# Reading a minibinder's interface with GST-4.5

The surface this binder covers runs from a loop near the target's N-terminus, across several helices and their connecting loops, to the C-terminal tail, mixing aromatic rings with charged side chains. The target is glutathione S-transferase GST-4.5 from Pseudomonadota, and the 64-residue binder meets it with two helices.

Target sequence: MYKLYYYPRNASWVPHIFLEEMGVDYELVLVDRKSKAQKSAEYMRLNPAGRIPTLVHKDVVVFESAAICLYLCEQNPQAGLIPDVTDPLRAKFYQWLFYLNASLQPELMLYFYPAEHTTVLNCTAAIAEAQESRITEMFSLLNAELEGKTFLVGDYMTVCDYYLFMLSHWASDFKKPPLSFPSLGPYLCQLAKRQAMINVCEAEGTSLAMYDSAVQKT

Starting binder: MSDELTPEEKQKILEAVVANKIYMLEGQLEDGKENGMSEEEIIKKYKEKLEKAIKRVKKFYDIQ

Predicted structure:
């Protein structure tokens, strides 16, 4: 039995989608950010970083959304969400997973929390504007990679696809949103139609309405 | 069949974007409290960011 410590629309979203996609038995444990439960002594004993998510499985306690997703893939190889270790695509899978987790996601966090990155608070709007431009270039790179493709890595769903979806969803109100890109936009819309995505969004109270219209009305 | 979004579809999209933005702004509200900002200053900044997001989404989806 997997236990996912989560909060709606948080980085726990990707591990939640993968638990649902794999069809494994899991339990959700709410960590209420509004009451700062992620900073409680109880939660910090599981996750000393004080962040969401955390996965508990048997004696294993693991945090970091990307690490959780890799652990789930290794525990459930029949799900086929990661190229085999001998497949040349495994290198491309790691390349894109770490681009998303270690390059794109940190730029987005700086965009959302610019006050944590300056001692001069009247500069936060300028920092956020610069970050939006940099992040838009990163989405352009991902858009170019997706040209003529259904999935980011190979011809089938991997961890990278729902990870990219989550990060794109966070940027939905950008001046040039991910949905505006000619390859990335339709890619996001097709992922939004997957049953695991629908089920998780219903459970977390997240609307996918923005993805219906972009595909059908452009 | 119309090529344009219906008023109901536009409302659903706007609601989805607003919900997403409110979630992202909750963390910024906590940061403001930790930095000694008054609740009123935090709420004002929050509303300004939300209004900006709404304006951008209305422009992208051609919503009035």
């Amino acid at each position: 039995m997997y236990k996912l410590y989560y909060y709606p629309r948080n980085a726990s979203w990707v591990p939640h989608i993968f638990l649902e996609e794999m069809g494994v038995d899991y339990e959700l444990v709410l960590v209420d950010r509004k009451s700062k439960a992620q900073k409680s002594a109880e939660y910090m004993r599981l996750n000393p970083a004080g962040r969401i998510p955390t996965l508990v499985h048997k004696d294993v306690v693991v945090f970091e959304s990307a690490a959780i997703c890799l652990y789930l893939c290794e525990q459930n190889p029949q799900a086929g969400l990661i190229p085999d270790v001998t497949d040349p695509l495994r290198a491309k899978f790691y390349q894109w997973l770490f681009y998303l987790n270690a390059s794109l996601q940190p730029e987005l966090m700086l965009y959302f929390y610019p006050a944590e990155h300056t001692t001069v608070l009247n500069c936060t709007a300028a920092i956020a504007e610069a970050q939006e431009s940099r992040i838009t270039e990163m989405f352009s790179l991902l858009n170019a990679e997706l040209e003529g493709k259904t999935f980011l890595v190979g011809d089938y769903m991997t961890v990278c696809d729902y990870y990219l979806f989550m990060l794109s969803h966070w940027a939905s109100d950008f001046k040039k949103p991910p949905l505006s890109f000619p390859s990335l936009g339709p890619y996001l819309c097709q992922l939004a139609k997957r049953q695991a995505m629908i089920n998780v969004c219903e459970a977390e109270g997240t609307s996918l309405a923005m993805y219906d219209s972009a595909v059908q009305k452009t | 069949m119309s090529d344009e979004l219906t008023p109901e579809e536009k409302q659903k999209i706007l609601e989805a974007v607003v919900a997403n933005k409110i979630y992202m702004l909750e963390g910024q509200l906590e940061d403001g409290k930790e930095n000694g900002m008054s609740e009123e200053e935090i709420i004002k900044k929050y509303k300004e960011k939300l209004e900006k997001a709404i304006k951008r989404v209305k422009k992208f989806y051609d919503i009035q």

All structures and changes in binding here come from computer prediction, not laboratory measurement. Each mutant is made from, and compared with, the best design so far, called the reference. Mutated residues always belong to the binder, and their contact partners to the target.

## K21I and Y61L

K21, in the first helix, forms a salt bridge with target D173. Y61, in the second, hydrogen-bonds to the M210 backbone. What happens when both become aliphatic?

Result: Computed binding goes down sharply, with no reliable placement of the binder. Neither replacement can make those polar bonds, but either could be responsible.

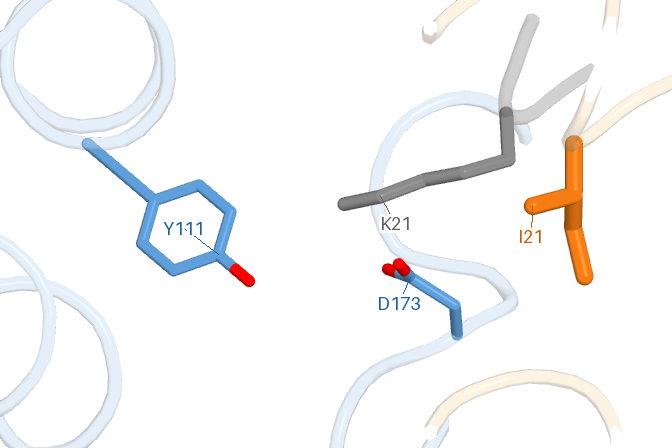
K21I near target Y111 and D173, with the old side chain gray, the new one orange and target residues blue. These views use one predicted model apiece and draw its polar contacts as dashes; the text counts only contacts that most of the models share.

## Q28Y and R56E

Q28 bonds to the target's F112 backbone and touches Y113. R56, in the second helix, pairs with E132, bonds to the D173 backbone and lies against F174 and K175. How do a ring and a charge reversal fare?

Result: The mutant is far less likely to bind, by the model, and its position is uncertain. Glutamate near acidic E132 and D173 is one possible cause.

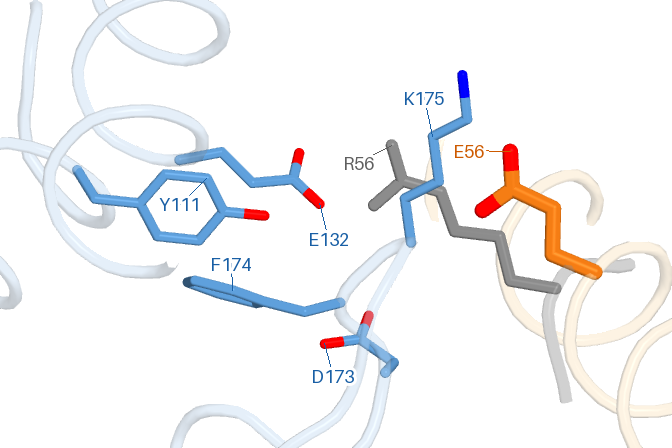
R56E, overlaid on the earlier pose, near target E132, D173, F174 and K175.

## L5Q, Y23W and R56D

L5, in the opening loop, touches target S213. Y23, in the first helix, covers Y7, P8 and R9 and hydrogen-bonds to N10. What if both change while R56, the partner of E132, becomes aspartate?

Result: Expected affinity falls steeply, and no dependable complex emerges. Acid repulsion is again plausible, though no mutation is isolated.

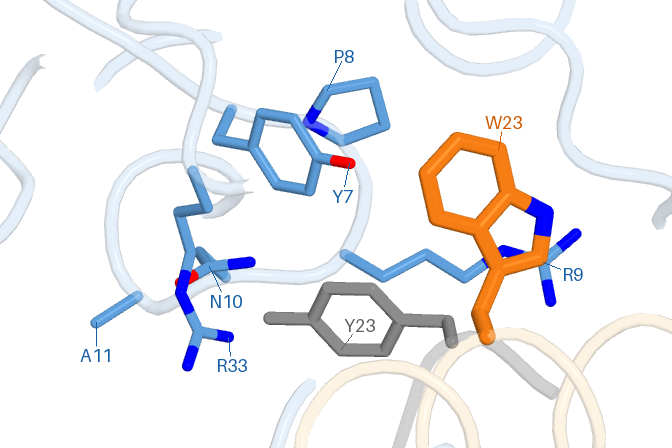
Y23W near target Y7, P8, R9 and N10.

## E4D, Y23H and R56Y

E4 has no steady partner, whereas Y23 lies on target Y7 to R9 and R56 pairs with E132. What follows from a shorter acid and two new rings?

Result: Computed binding drops heavily. The arrangement is too uncertain for contacts to explain why.

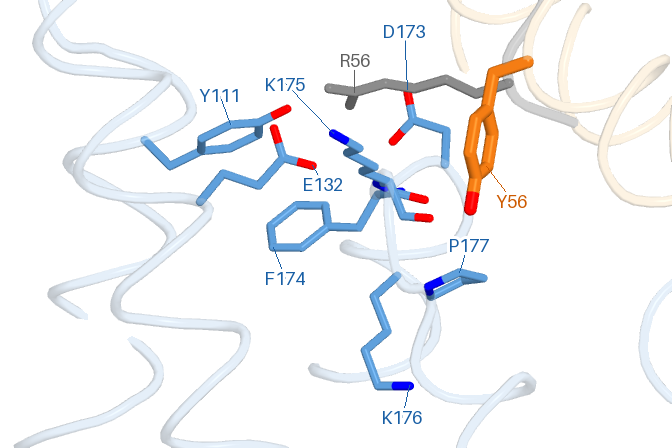
R56Y, overlaid on the earlier pose, near target E132 and D173 to P177.

## L5K and Y23K

L5 rests on target S213, and Y23 on Y7 to R9. What does lysine do at both sites?

Result: The model finds binding much less likely and cannot settle the binder's position. Both sites trade a largely nonpolar side chain for a charge, which may be costly.

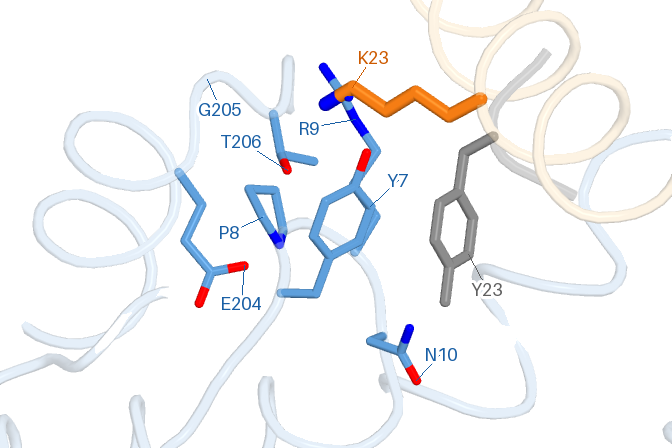
Y23K, overlaid on the earlier pose, near target Y7, P8, R9 and N10.

## K12Y and N20M

In the first helix, K12 grazes target A209, while N20 hydrogen-bonds to S172 and the H169 backbone. What comes of making both more hydrophobic?

Result: The pair is expected to reduce affinity, and the complex is poorly defined. Methionine cannot reproduce the amide's bonds, a possible but untested explanation.

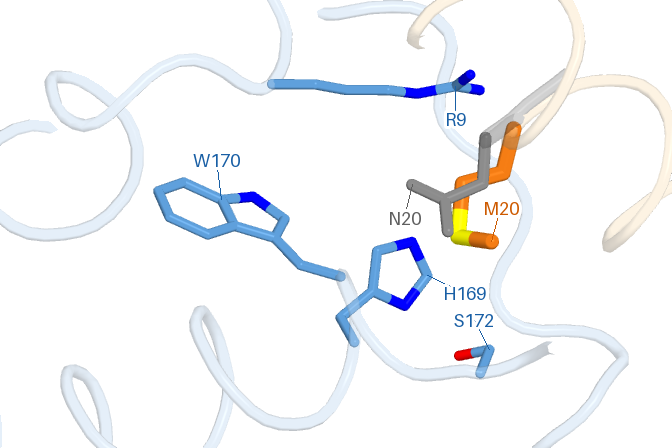
N20M near target R9, H169, W170 and S172.

## Y23K

What happens when Y23, with its ring on target Y7 to R9 and its bond to N10, is the only residue turned into lysine?

Result: Computed binding goes down. K23 still touches R9, but places positive charge beside positive charge, a likely penalty. Binder D31 gains a salt bridge with target R33, while Q28 loses its backbone bond. The larger fall in the double mutant suggests that L5K adds harm.

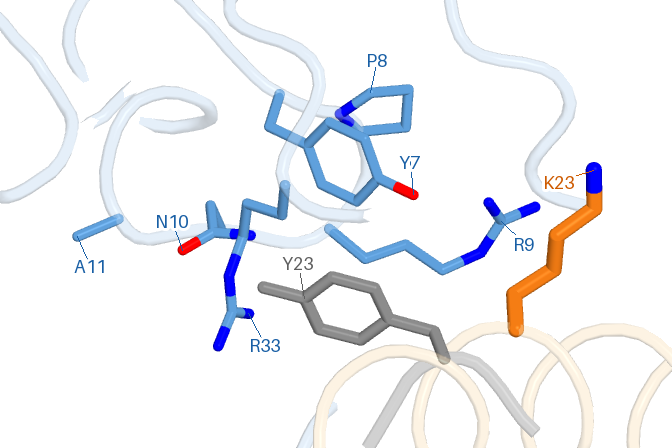
Y23K near target Y7, P8, R9 and R33.

## V17Q, A19L and R56K

In the first helix, V17 touches target M210 and A19 brushes R9. R56 pairs with E132. How does this set fare, with position 56 still positive?

Result: Predicted affinity is far lower, with no trustworthy placement. Keeping that charge is not enough here, though any of the mutations could be responsible.

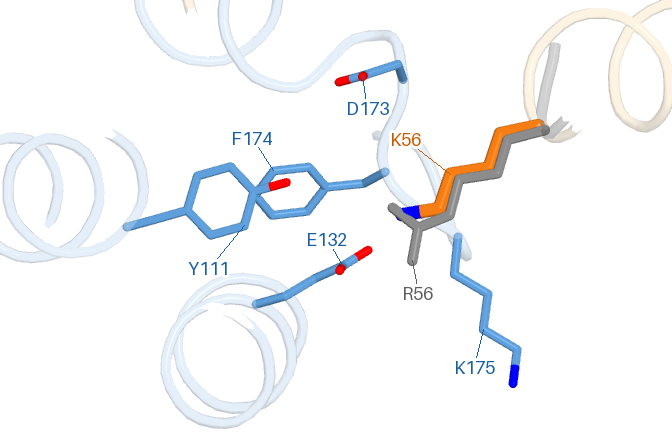
R56K, overlaid on the earlier pose, near target E132, D173, F174 and K175.

## Y23F, E30Q and Y61E

Y23 bonds to target N10, E30 lightly touches K36, and Y61 bonds to the M210 backbone. What if both tyrosines and the acid are replaced?

Result: By the model, binding becomes much less likely, and the binder's position is unresolved. The lost hydroxyl groups may matter, but their effects cannot be separated.

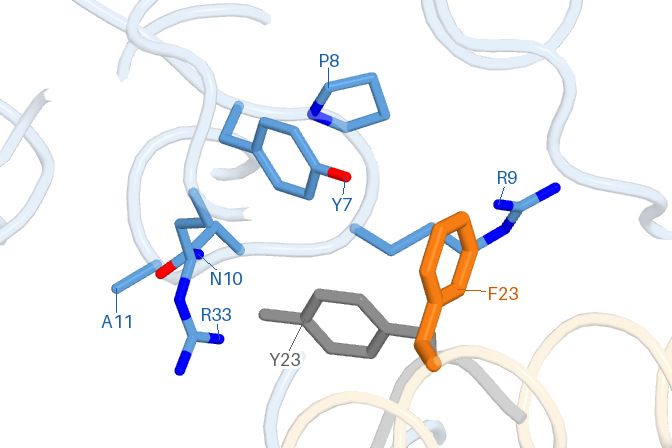
Y23F, overlaid on the earlier pose, near target Y7, P8, R9 and N10.

## R56Y

R56 reaches target E132 and D173 to K175. What does tyrosine do there on its own?

Result: Computed binding falls sharply, without a reliable complex. This mutation could account for the earlier triple mutant that contains it. A broad, rigid ring perhaps fits poorly against this loop.

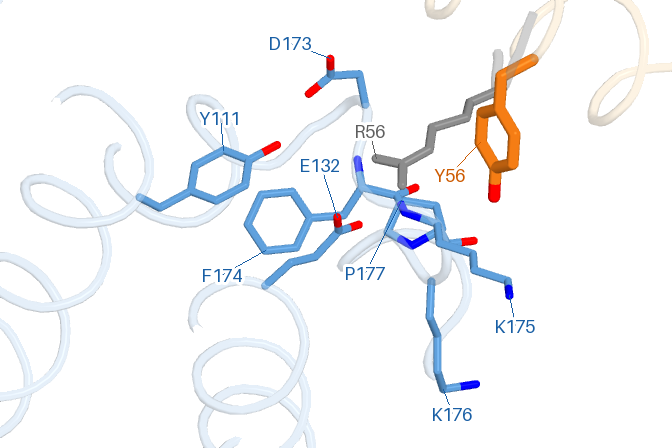
R56Y, overlaid on the earlier pose, near target E132 and D173 to P177.

## L5F and E30R

L5 touches target S213, and E30 skims K36. What is the effect of a larger hydrophobe and a reversed charge?

Result: A large loss of affinity is expected, and the placement is uncertain. Arginine may repel target K36, although L5F could also contribute.

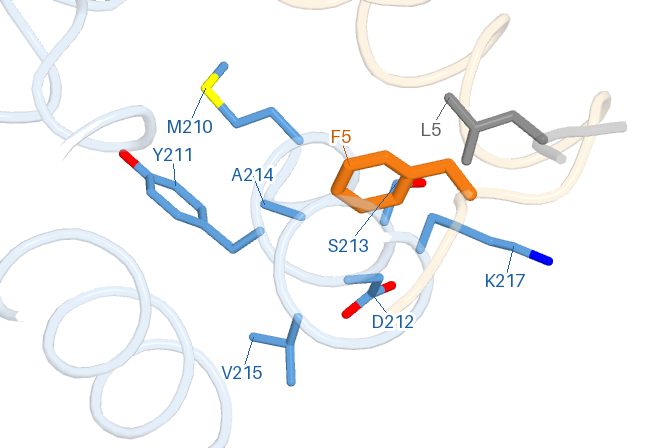
L5F, overlaid on the earlier pose, near target M210 to V215 and K217.

## G27F and K45Y

G27, in the first helix, only brushes target R33 and Y113. K45, in the second, has no steady partner. What do aromatic rings do here?

Result: Computed binding goes up, and this mutant becomes the reference. F27 lies against target Y7, R33 and K34, while Y45 grazes P114, T124, A125 and A128. Binder E30 gains a salt bridge with K36, though M24 loses its contacts with F112 and W170. The rings probably cover previously unused surface, but neither earns the credit alone.

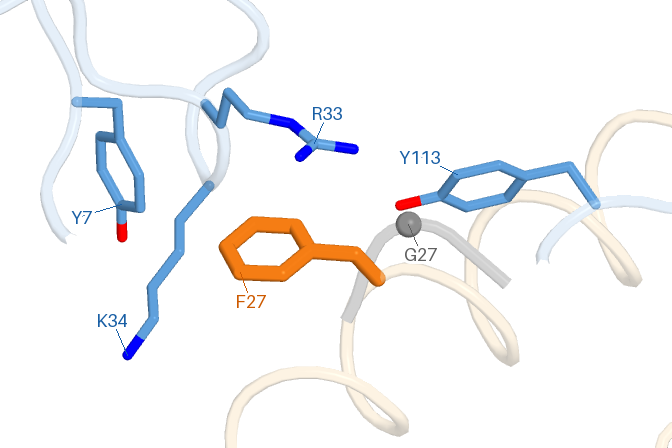
G27F near target Y7, R33, K34 and Y113.

## E4G, V17I and Y45F

E4 has no steady partner, V17 now only skims target M210, and Y45 grazes the patch around P114. What happens on removing a side chain, adding a carbon and deleting a hydroxyl?

Result: The set is expected to enhance affinity, and all three mutations carry forward. I17 settles against target M210, F45 against P114 and T124, and G4 brushes V215 and Q216. Closer nonpolar contact may explain the joint gain.

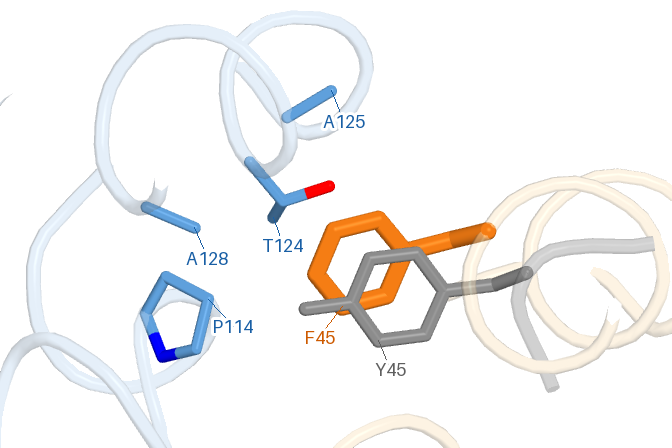
Y45F near target P114, T124, A125 and A128.

## S2T and E34D

S2, near the binder's N-terminus, has no steady partner. E34, late in the first helix, pairs with target K36. Do these conservative swaps matter?

Result: Computed binding is about the same, so the reference stays. T2 remains free and D34 keeps the salt bridge, suggesting that either acid suits this site.

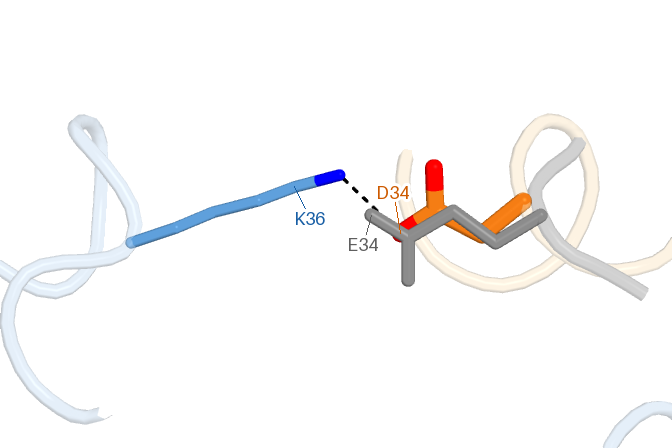
E34D near target K36.

## F27R

F27 lies against target Y7, R33 and K34. What if arginine takes its place?

Result: The mutant is far less likely to bind, by the model. R27 hydrogen-bonds to target Y113 but sits near positive R33 and R51. The binder shifts, and its E30 loses the salt bridge with K36. Repulsion and the loss of the ring are likely causes.

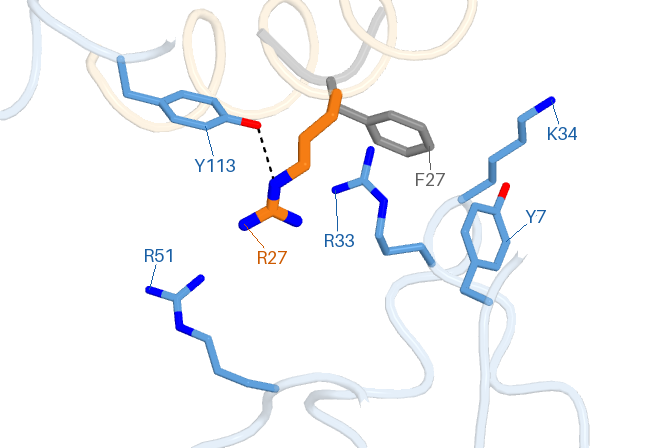
F27R near target Y7, R33, R51 and Y113.

## Q28W and G36L

Q28 rests on target F112 and Y113, and G36, in the loop between the binder's helices, brushes L121. What does extra bulk do?

Result: Computed binding goes down a long way. W28 only grazes target F112 and P114, L36 finds no steady partner, and the E30 salt bridge disappears. Tryptophan may not fit, or the turn may need glycine's flexibility.

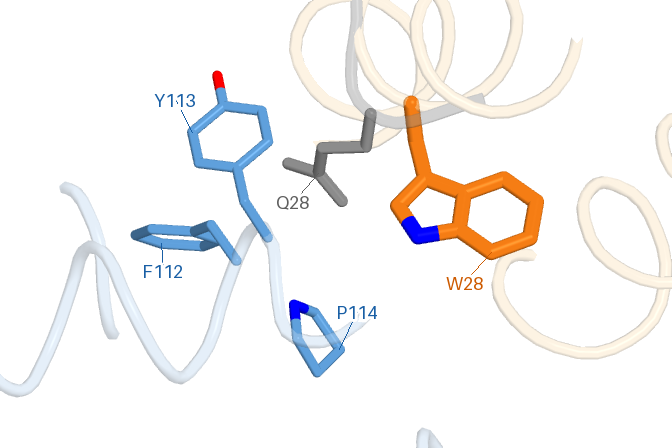
Q28W near target F112, Y113 and P114.

## E9V, N35M and M37I

E9 has no steady partner. N35, ending the first helix, touches target A115 and E116, and loop residue M37 touches A115 and L121. How do these hydrophobic replacements fare?

Result: They are expected to reduce affinity greatly. V9 stays free, M35 keeps both partners, and I37 retains only L121. Binder N20 also loses a bond to target R9, but these modest changes do not clearly explain so large a drop.

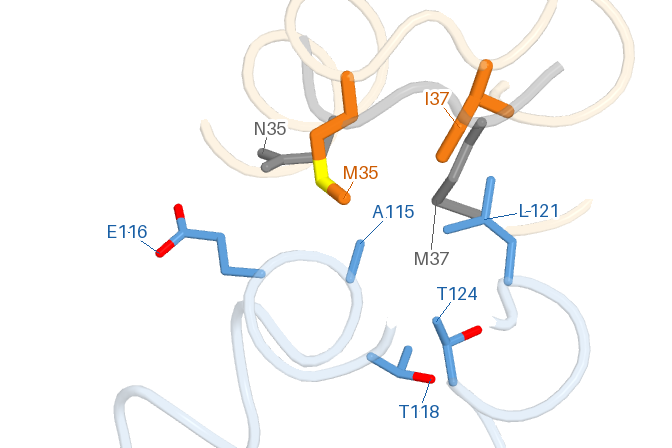
N35M and M37I near target A115, E116 and L121.

## R56N

R56 still pairs with target E132, bonds to the D173 backbone and touches F174 and K175. What does a short, neutral amide do?

Result: Computed binding goes up, and the mutant becomes the reference. N56 gives up the salt bridge but keeps the other contacts, and binder V57 gains contact with D173. In this background, a compact hydrogen-bond donor seems to matter more than charge.

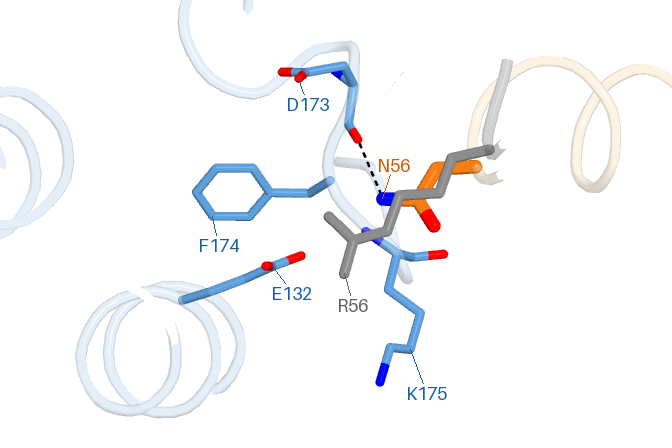
R56N near target E132, D173, F174 and K175.

## What the target wants from a binder

The best design carries E4G, V17I, G27F, K45F and R56N. Its modelled interface is confident, and its predicted binding is far above that of the start.

Final binder: MSDGLTPEEKQKILEAIVANKIYMLEFQLEDGKENGMSEEEIIKFYKEKLEKAIKNVKKFYDIQ

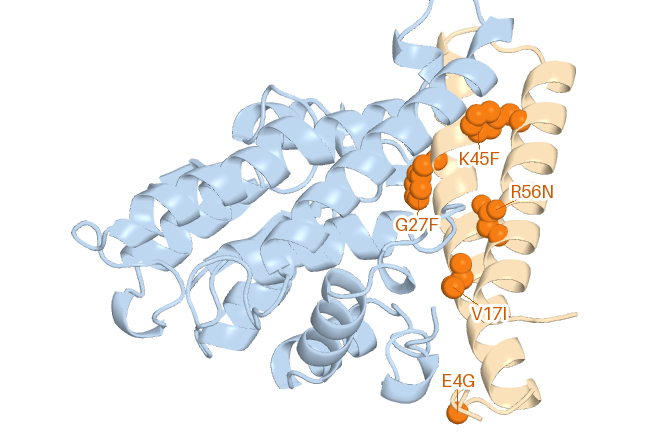
The final complex, with the target pale blue, the binder pale orange and side chains that differ from the start as orange spheres.

The predictions favor an uncharged ring at binder position 27, against target Y7 and R33, and tyrosine at 23, beside P8 and R9. At 56 they favor a compact amide that bonds to the D173 backbone. Hydrophobic I17 on M210 and F45 on P114 are favored too, though only as part of a group.

The final model also rests on binder L5, I13, M37 and F60 for nonpolar contact, N20 for a hydrogen bond to R9, and Q28 against F112 and Y113. Binder K21 and K52 pair with target D173 and E132, while acids at 30 and 34 meet K36.

The predictions argue most directly against positive charge at 23 or 27, where target arginines lie close, and against tyrosine at 56. Acids at 56, large rings at 28 and hydrophobic swaps around the binder's turn also look unfavorable, but appear only alongside other mutations.